A site that mixes exposed aromatic and aliphatic side chains with charged groups and open backbone poses a double problem: a binder has to cover the greasy surface without leaving the polar groups buried and unpaired. Here that site lay on Golgi-associated plant pathogenesis-related protein 1 from Rhabditida, and the binder was a nanobody. Nothing was measured; every structure and outcome described was computed.

Target sequence: MSLDSAAFCQQILEAHNRLRQQHGSPALTMSSDLSEQAQHWAEKLAARRHLAYCELPGIGENITFFPIWIDGEKVVEHWYSENMKYEYDTPGWQAGTNYFTQIVWKTTEEIGVGRAFVLPDTTDGNADMTTHAGNLNEQVVVAFYRPAGNNNRVGQFAANVHKPTNVNSIGQE

Starting nanobody: QLQLVESGGGLVQAGGSMRLSCAASRNFGIFSMGWHRQAPGKQRELVAKIVFEWTGYADSVKGRFTISRDNTKNTVYLQMNSLKVEDTAVYYCAAQLEDDLRNYWGQGTQVTVSS

Folding the sequences together gives this model.
Amino acid sequence: MSLDSAAFCQQILEAHNRLRQQHGSPALTMSSDLSEQAQHWAEKLAARRHLAYCELPGIGENITFFPIWIDGEKVVEHWYSENMKYEYDTPGWQAGTNYFTQIVWKTTEEIGVGRAFVLPDTTDGNADMTTHAGNLNEQVVVAFYRPAGNNNRVGQFAANVHKPTNVNSIGQE
Amino acid sequence: QLQLVESGGGLVQAGGSMRLSCAASRNFGIFSMGWHRQAPGKQRELVAKIVFEWTGYADSVKGRFTISRDNTKNTVYLQMNSLKVEDTAVYYCAAQLEDDLRNYWGQGTQVTVSS
């Protein structure tokens, strides 16, 4: 059994804010209305077993299926791992980096988190069989961000996605 | 369309070892690969699964079975050690795509563990 939902969401918030501090971005606050919307969307995705973005105006989205045993810190680490592909010297939209750039987007202020457990697919022929309960099932995790990051207008990535702080420059910003 | 081709299987004495292989027809967009088994008179059950860098096992096989992936060959392996008669089953390779969790199944391979 995974962490309860409150602890899971707190892990996601704390992991975001630890990483944002390293990139010079202000801390996010958890928004109850964004979390309600994220939870509702997560429940729909879990039922359909197919990823789709909600596309609410002005709302950024990080959405992924994960194994149920993965905690919130690991979720954020997975999304953040895209940082290794991002070239700061040519700021802008770069394929395969949008999870990372949304996490650290400087002007984003709020996050909402939802998750839902994926039920076995009873409509798949040979997959009608029950699986081992709990340990290997999936969850879908939805994070909504306001204001949305990943704005591709000129100068927006440069203004909002900064290099991480150099550890040898502690206290100098 | 994703296709899965299993190999390995056969007869082995209790206490023995066996390795199953499953080759996928592509190496991108795959969320998970894993192994299920169906013993005579029982429901199919998930045995082991690999998702991204993480692995998970059914309690009945922990410590005895190991799942691994060779991304250069788009192949997942199930190493089965310390086999027991109750491990006798048809073993199926399964995969899920990143944007659609529907299972794609291999044909199955019989593993028989004799006492």

Residues were numbered sequentially along each chain, not by an antibody scheme. Each design was built from, and compared with, the best one so far, called the reference.

The first design, F31->R/A58->S, altered the starting nanobody in two loops. F31 in CDR1 had rested against target F65, F66 and E138, while A58 in CDR2 only grazed target H132. Adding the pair was predicted to make binding much tighter, and this became the reference. R31 stayed against target F65, hydrogen-bonded to its backbone and formed a salt bridge with E138. S58 found no steady partner, and a few contacts elsewhere lapsed, including binder Q96's hydrogen bond to target E138. Charge pairing by R31 was the likely benefit, although neither replacement was tested alone.

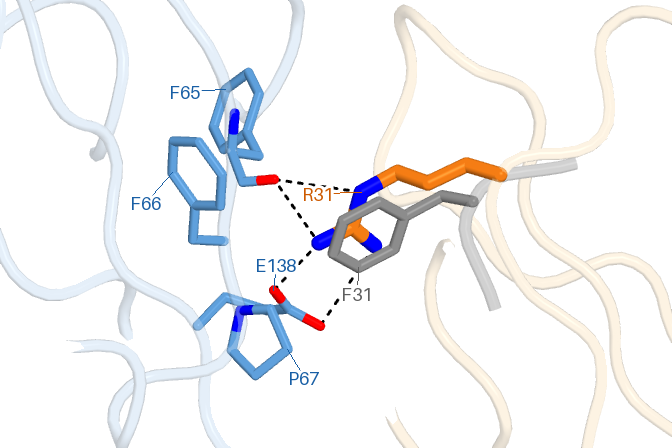
F31->R beside target F65, F66, P67 and E138, with the old side chain gray, the new one orange and target residues blue. Here and below, any dashes link polar atoms that lie close in one sampled model; the description keeps to bonds found in a majority of the models.

K49->H/S58->L replaced a CDR2 lysine that formed a salt bridge with target E138, along with the unengaged serine. The computed consequence for complex formation was little difference, and the reference stood. The pose shifted, H49 leaned on target L136, and the binder's framework gained contacts with target T130 and T131. These may have offset the lost salt bridge.

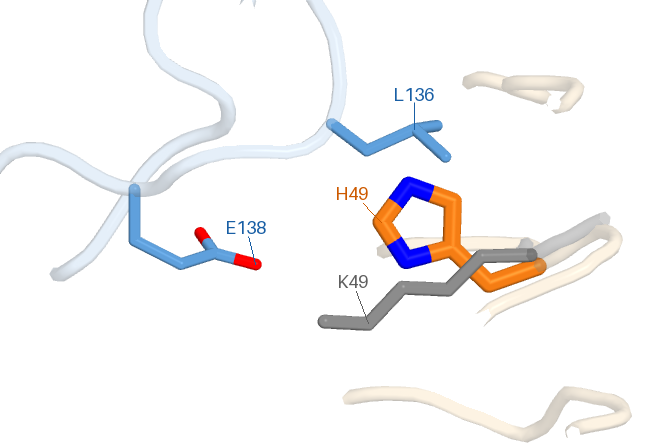
K49->H with target L136 and E138.

W54->Q exchanged a CDR2 tryptophan that lay against target F66, P67, I70 and H78. With this replacement, predicted binding came out far weaker than for the reference. Of those target residues, Q54 reached only I70. A smaller, polar amide probably could not cover the largely hydrophobic patch as the broad indole had.

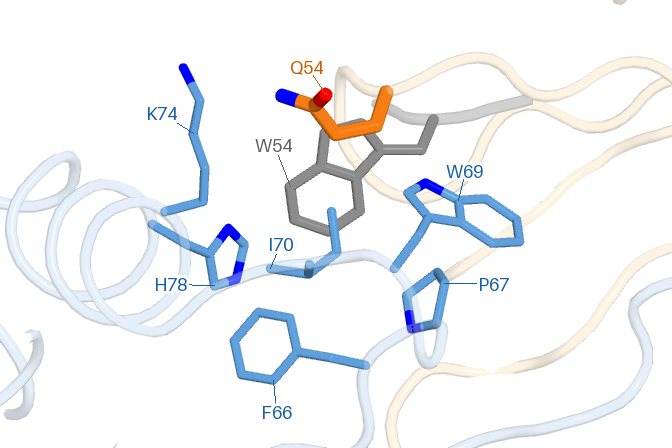
W54->Q among target F66, P67, W69, I70 and H78.

L101->R changed a CDR3 leucine that nestled among target R49, F65, V118 and E138 and shared a backbone-to-backbone hydrogen bond with R49. In the model, it appeared to impair binding severely. No reliable pose emerged, so new contacts could not be assigned. Plausibly, a long cation was ill suited to a partly nonpolar recess beside the target's own arginine.

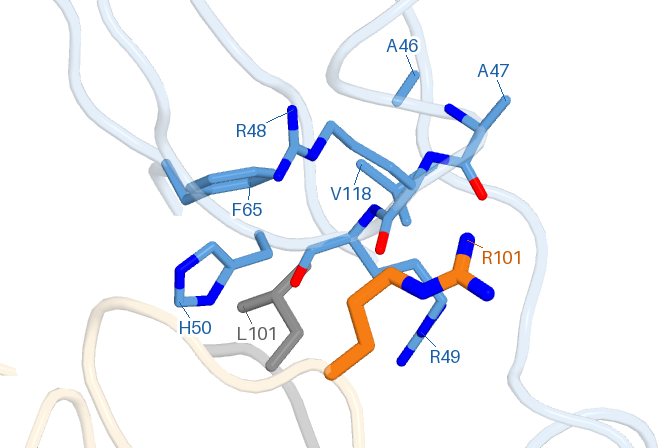
L101->R laid onto the reference pose, near target R49, H50, F65 and V118.

F52->Y/L101->M varied the same leucine together with F52 in CDR2, which touched target T64 and H78. Adding both was expected to weaken binding, so neither was kept. In a shifted pose, Y52 retained its predecessor's partners, while M101 preserved the backbone bond but lost target V118. A poorer fit of unbranched methionine was one possible cause, though the added hydroxyl could also have contributed.

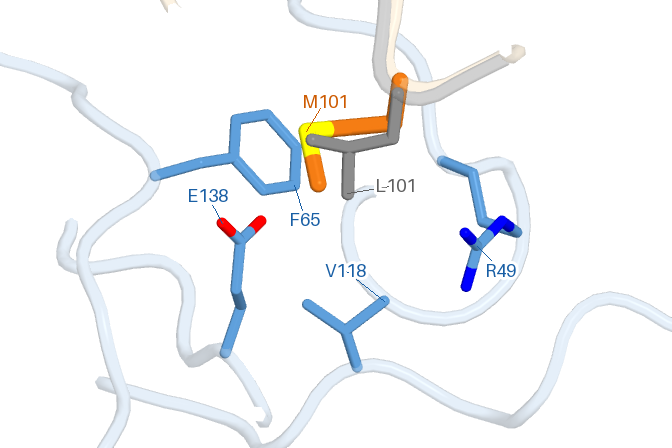
L101->M with target R49, F65, V118 and E138.

D100->S replaced a CDR3 aspartate that only brushed target R49 and H50. Its predicted effect on complex formation was a gain, and it joined the reference. S100 settled against target H50, and binder K49 acquired a hydrogen bond to the backbone of target L136. A small neutral side chain may have approached the histidine more easily than a strongly hydrated carboxylate.

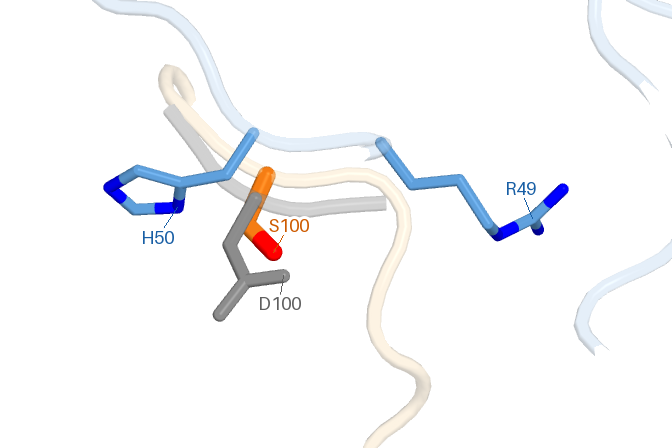
D100->S beside target R49 and H50.

F52->L/S100->G removed both the ring that met target T64 and H78 and the serine side chain beside target H50. With these replacements, modelled binding came out about equal to the reference, which was retained. L52 contacted target F66 and H78, G100 made only glancing contacts, and binder E53 gained a hydrogen bond to target H78. Gains around CDR2 may have balanced the losses, which included binder K49's bond to target L136.

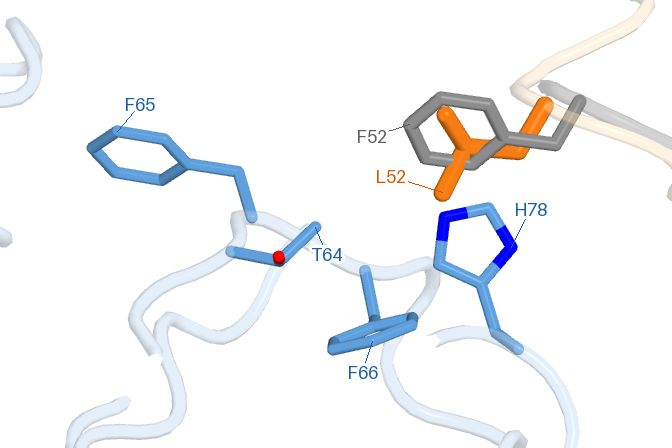
F52->L with target T64, F65, F66 and H78.

L101->F put an aromatic ring where leucine had fitted among target R49, F65, V118 and E138. It appeared to impair predicted binding greatly. F101 still touched target R49 and F65 but lost the other partners and the backbone hydrogen bond, while binder D99 and S100 no longer pressed against target H50. The rigid ring was probably too bulky to let the loop seat properly.

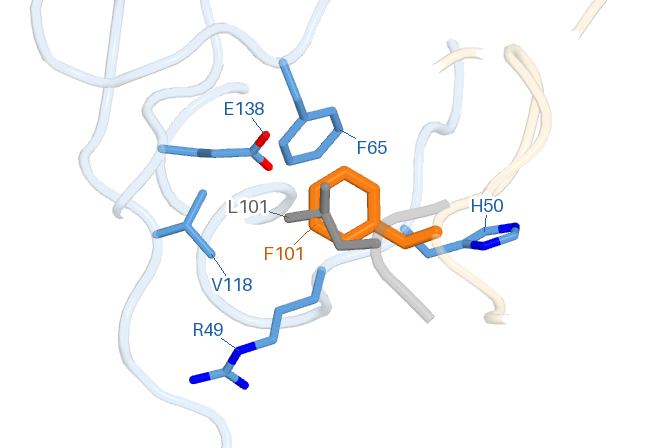
L101->F among target R49, H50, F65, V118 and E138.

D99->E lengthened a CDR3 residue that lay against target H50 and used its backbone to hydrogen-bond with H50 and L51. Adding the extra methylene was predicted to leave binding much the same, and aspartate stayed. E99 reproduced all of those contacts, presumably because main-chain bonds depended little on side-chain length.

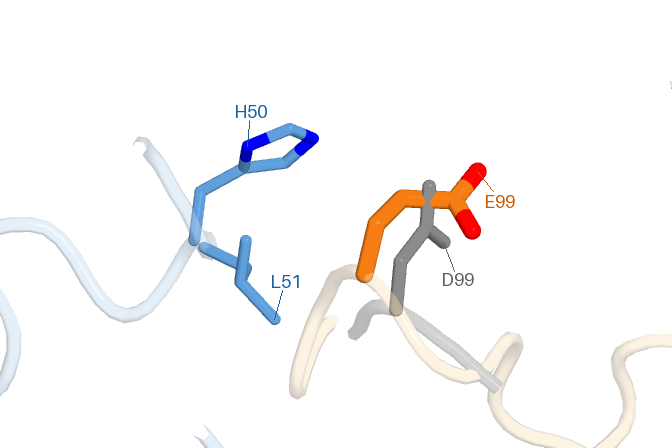
D99->E with target H50 and L51.

Y57->W enlarged a CDR2 residue that only skimmed target L136. The modelled consequence for the complex was no real difference, and the reference was unchanged. W57 made marginal contact with target N135 and L136, suggesting that the position was too peripheral for a larger ring to bury useful surface.

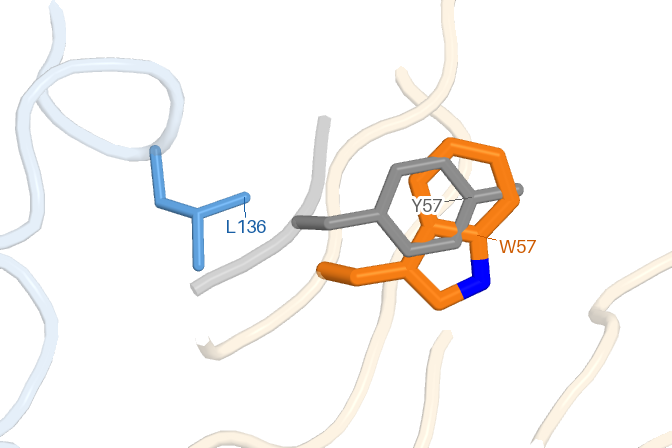
Y57->W near target L136.

T55->P replaced a CDR2 threonine in light contact with target W69. With proline, computed binding came out stronger, and the design became the reference. P55 merely grazed target N135, so the contacts did not explain the gain. Proline restricts the backbone and might have steadied the loop carrying binder W54.

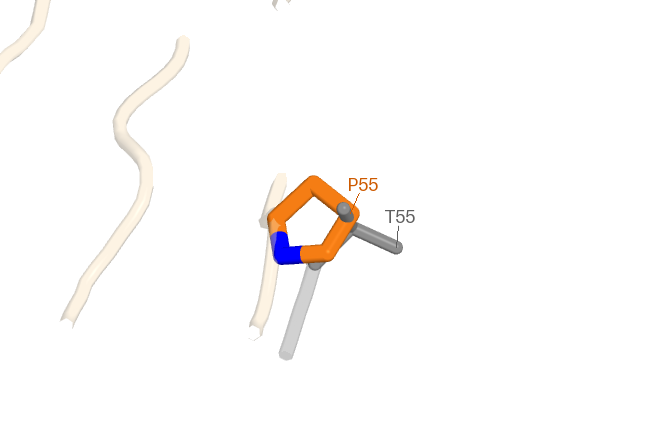
T55->P, with no target residue close enough to be drawn.

S100->Y placed a large ring where serine had rested on target H50. It appeared, in the prediction, to impair binding. Y100 also lay against that histidine, so no lost contact accounted for the result. The position may simply have had little room for bulk.

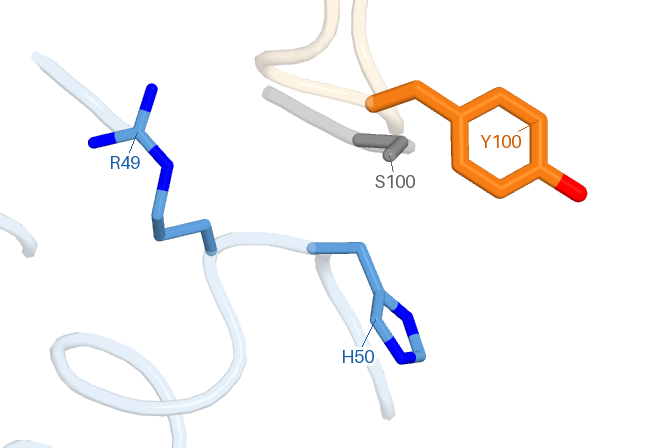
S100->Y beside target R49 and H50.

S58->T added a methyl group to a residue that now sat at the fringe of target H132 and L136. The addition was expected to make binding no different, and serine was kept. T58 only brushed target A133 and L136, probably too lightly for the methyl to matter.

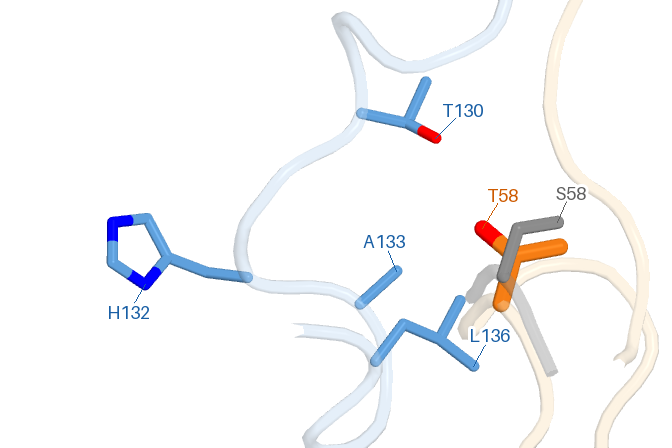
S58->T near target T130, H132, A133 and L136.

F52->L, this time alone, again removed the ring touching target T64 and H78. Its predicted consequence for complex formation was essentially none, and phenylalanine remained. L52 met target F66 and H78; binder V51 gained contact with target E138, while binder R31 stopped leaning on target F65. An aliphatic side chain seemed able to stand in for the aromatic one.

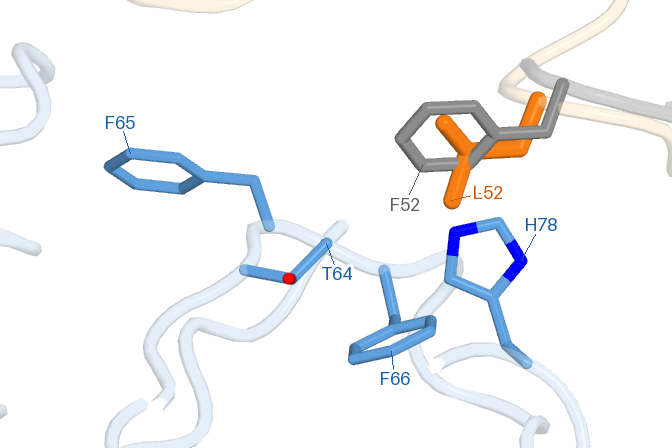
F52->L among target T64, F65, F66 and H78.

S58->R put a long cation in place of the serine that skirted target H132 and L136. With arginine, modelled binding came out level with the reference, which stood. R58 formed a salt bridge with target D128 and a hydrogen bond with T131. On a probably exposed loop, such bonds may only have repaid the cost of desolvating and ordering the side chain.

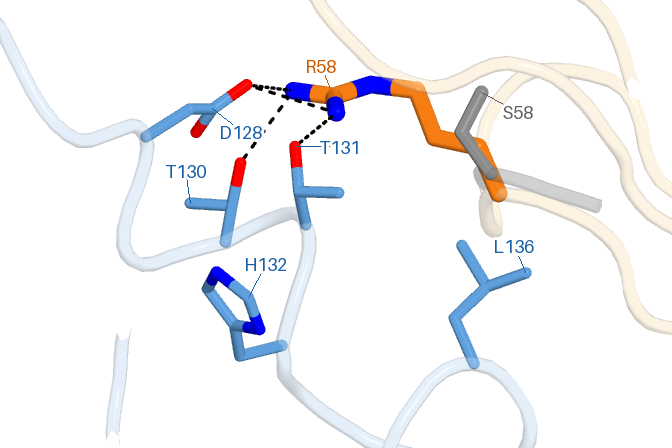
S58->R with target D128, T130, T131, H132 and L136.

K49->F replaced the lysine that lay along target L136, hydrogen-bonded to its backbone and paired with E138. The replacement appeared to impair computed binding. F49 contacted target W69 and L136 in a shifted pose, and binder W54 lost its contact with target W69. Since the earlier histidine design had given up the salt bridge at no net cost, the likelier explanation combined lost polar bonds with disturbance of W54.

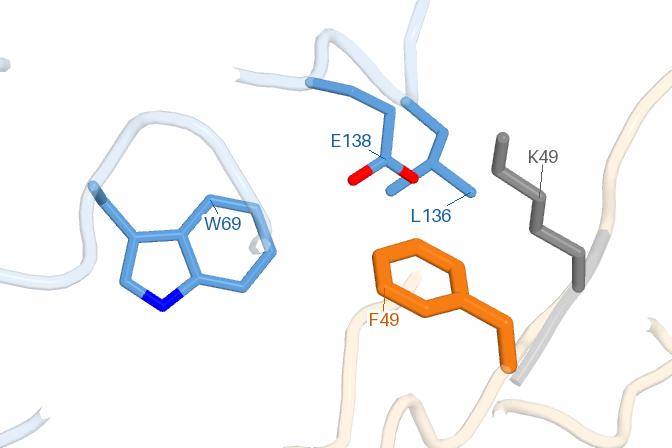
K49->F with target W69, L136 and E138.

G56->A/S100->F enlarged both a CDR2 glycine that grazed target N135 and L136 and the serine against target H50. Adding the two was predicted to make binding much weaker. A56 lightly touched target W69, N135 and L136, and F100 stayed on target H50, so the contacts offered little explanation. Bulk at binder position 100 was consistent with the tyrosine result, but losing glycine's backbone freedom could also have hurt.

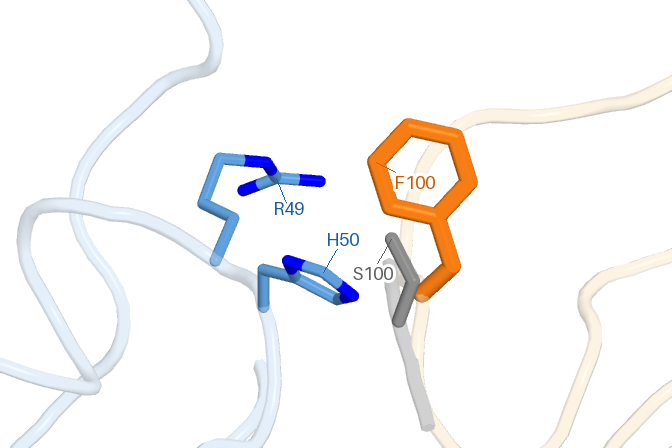
S100->F beside target R49 and H50.

V51->L/F52->D changed neighbouring CDR2 residues, the valine resting on target P67 and the phenylalanine on target T64 and H78. The computed consequence for complex formation was a loss. L51 touched target F66 and P67, and D52 hydrogen-bonded to target H78. The pose shifted, and despite gaining other partners, binder K49 left target L136 and binder W54 left target F66. Putting a charge at a hydrophobic contact was a plausible cause, but it could not be separated from the larger residue next door.

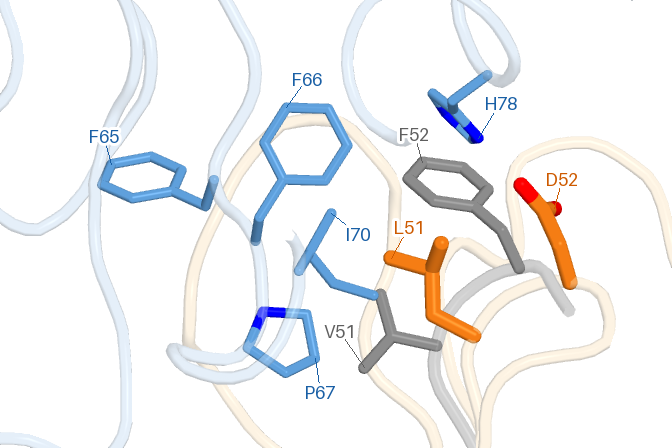
V51->L/F52->D, with the old binder laid onto the new pose, near target F65, F66, P67, I70 and H78.

The best design overall carried F31->R/T55->P/A58->S/D100->S. It ranked far above the start in predicted binding, and its interface was modelled with confidence.

Its sequence: QLQLVESGGGLVQAGGSMRLSCAASRNFGIRSMGWHRQAPGKQRELVAKIVFEWPGYSDSVKGRFTISRDNTKNTVYLQMNSLKVEDTAVYYCAAQLEDSLRNYWGQGTQVTVSS

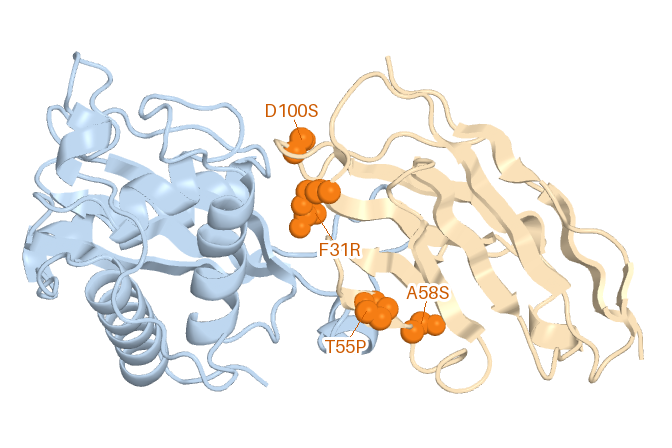
The whole final complex, with the target pale blue, the binder pale orange and the side chains of F31->R/T55->P/A58->S/D100->S as orange spheres.

Taken together, the predictions favored a binder built around two hydrophobic anchors: W54, spread over target F66, P67, W69, I70 and H78, and L101, tucked among target R49, F65 and V118. Beside them, binder position 52 accepted phenylalanine or leucine, and the CDR3 backbone bonded to target R49, H50 and L51. Target E138 was paired with binder R31 and K49, although arginine's benefit was never isolated and histidine at 49 was tolerated in one combination. The models also preferred proline at binder position 55 and a small neutral residue at 100, while the replacements tried at 57 and 99, and those of serine at 58, made little difference. They argued against trading W54 for a smaller polar residue, putting arginine or phenylalanine at 101, and placing phenylalanine at 49 or a large ring at 100. With less certainty, because the replacements came in pairs, they also disfavored a polar group at 52, leucine at 51, methionine at 101 and the loss of glycine at 56.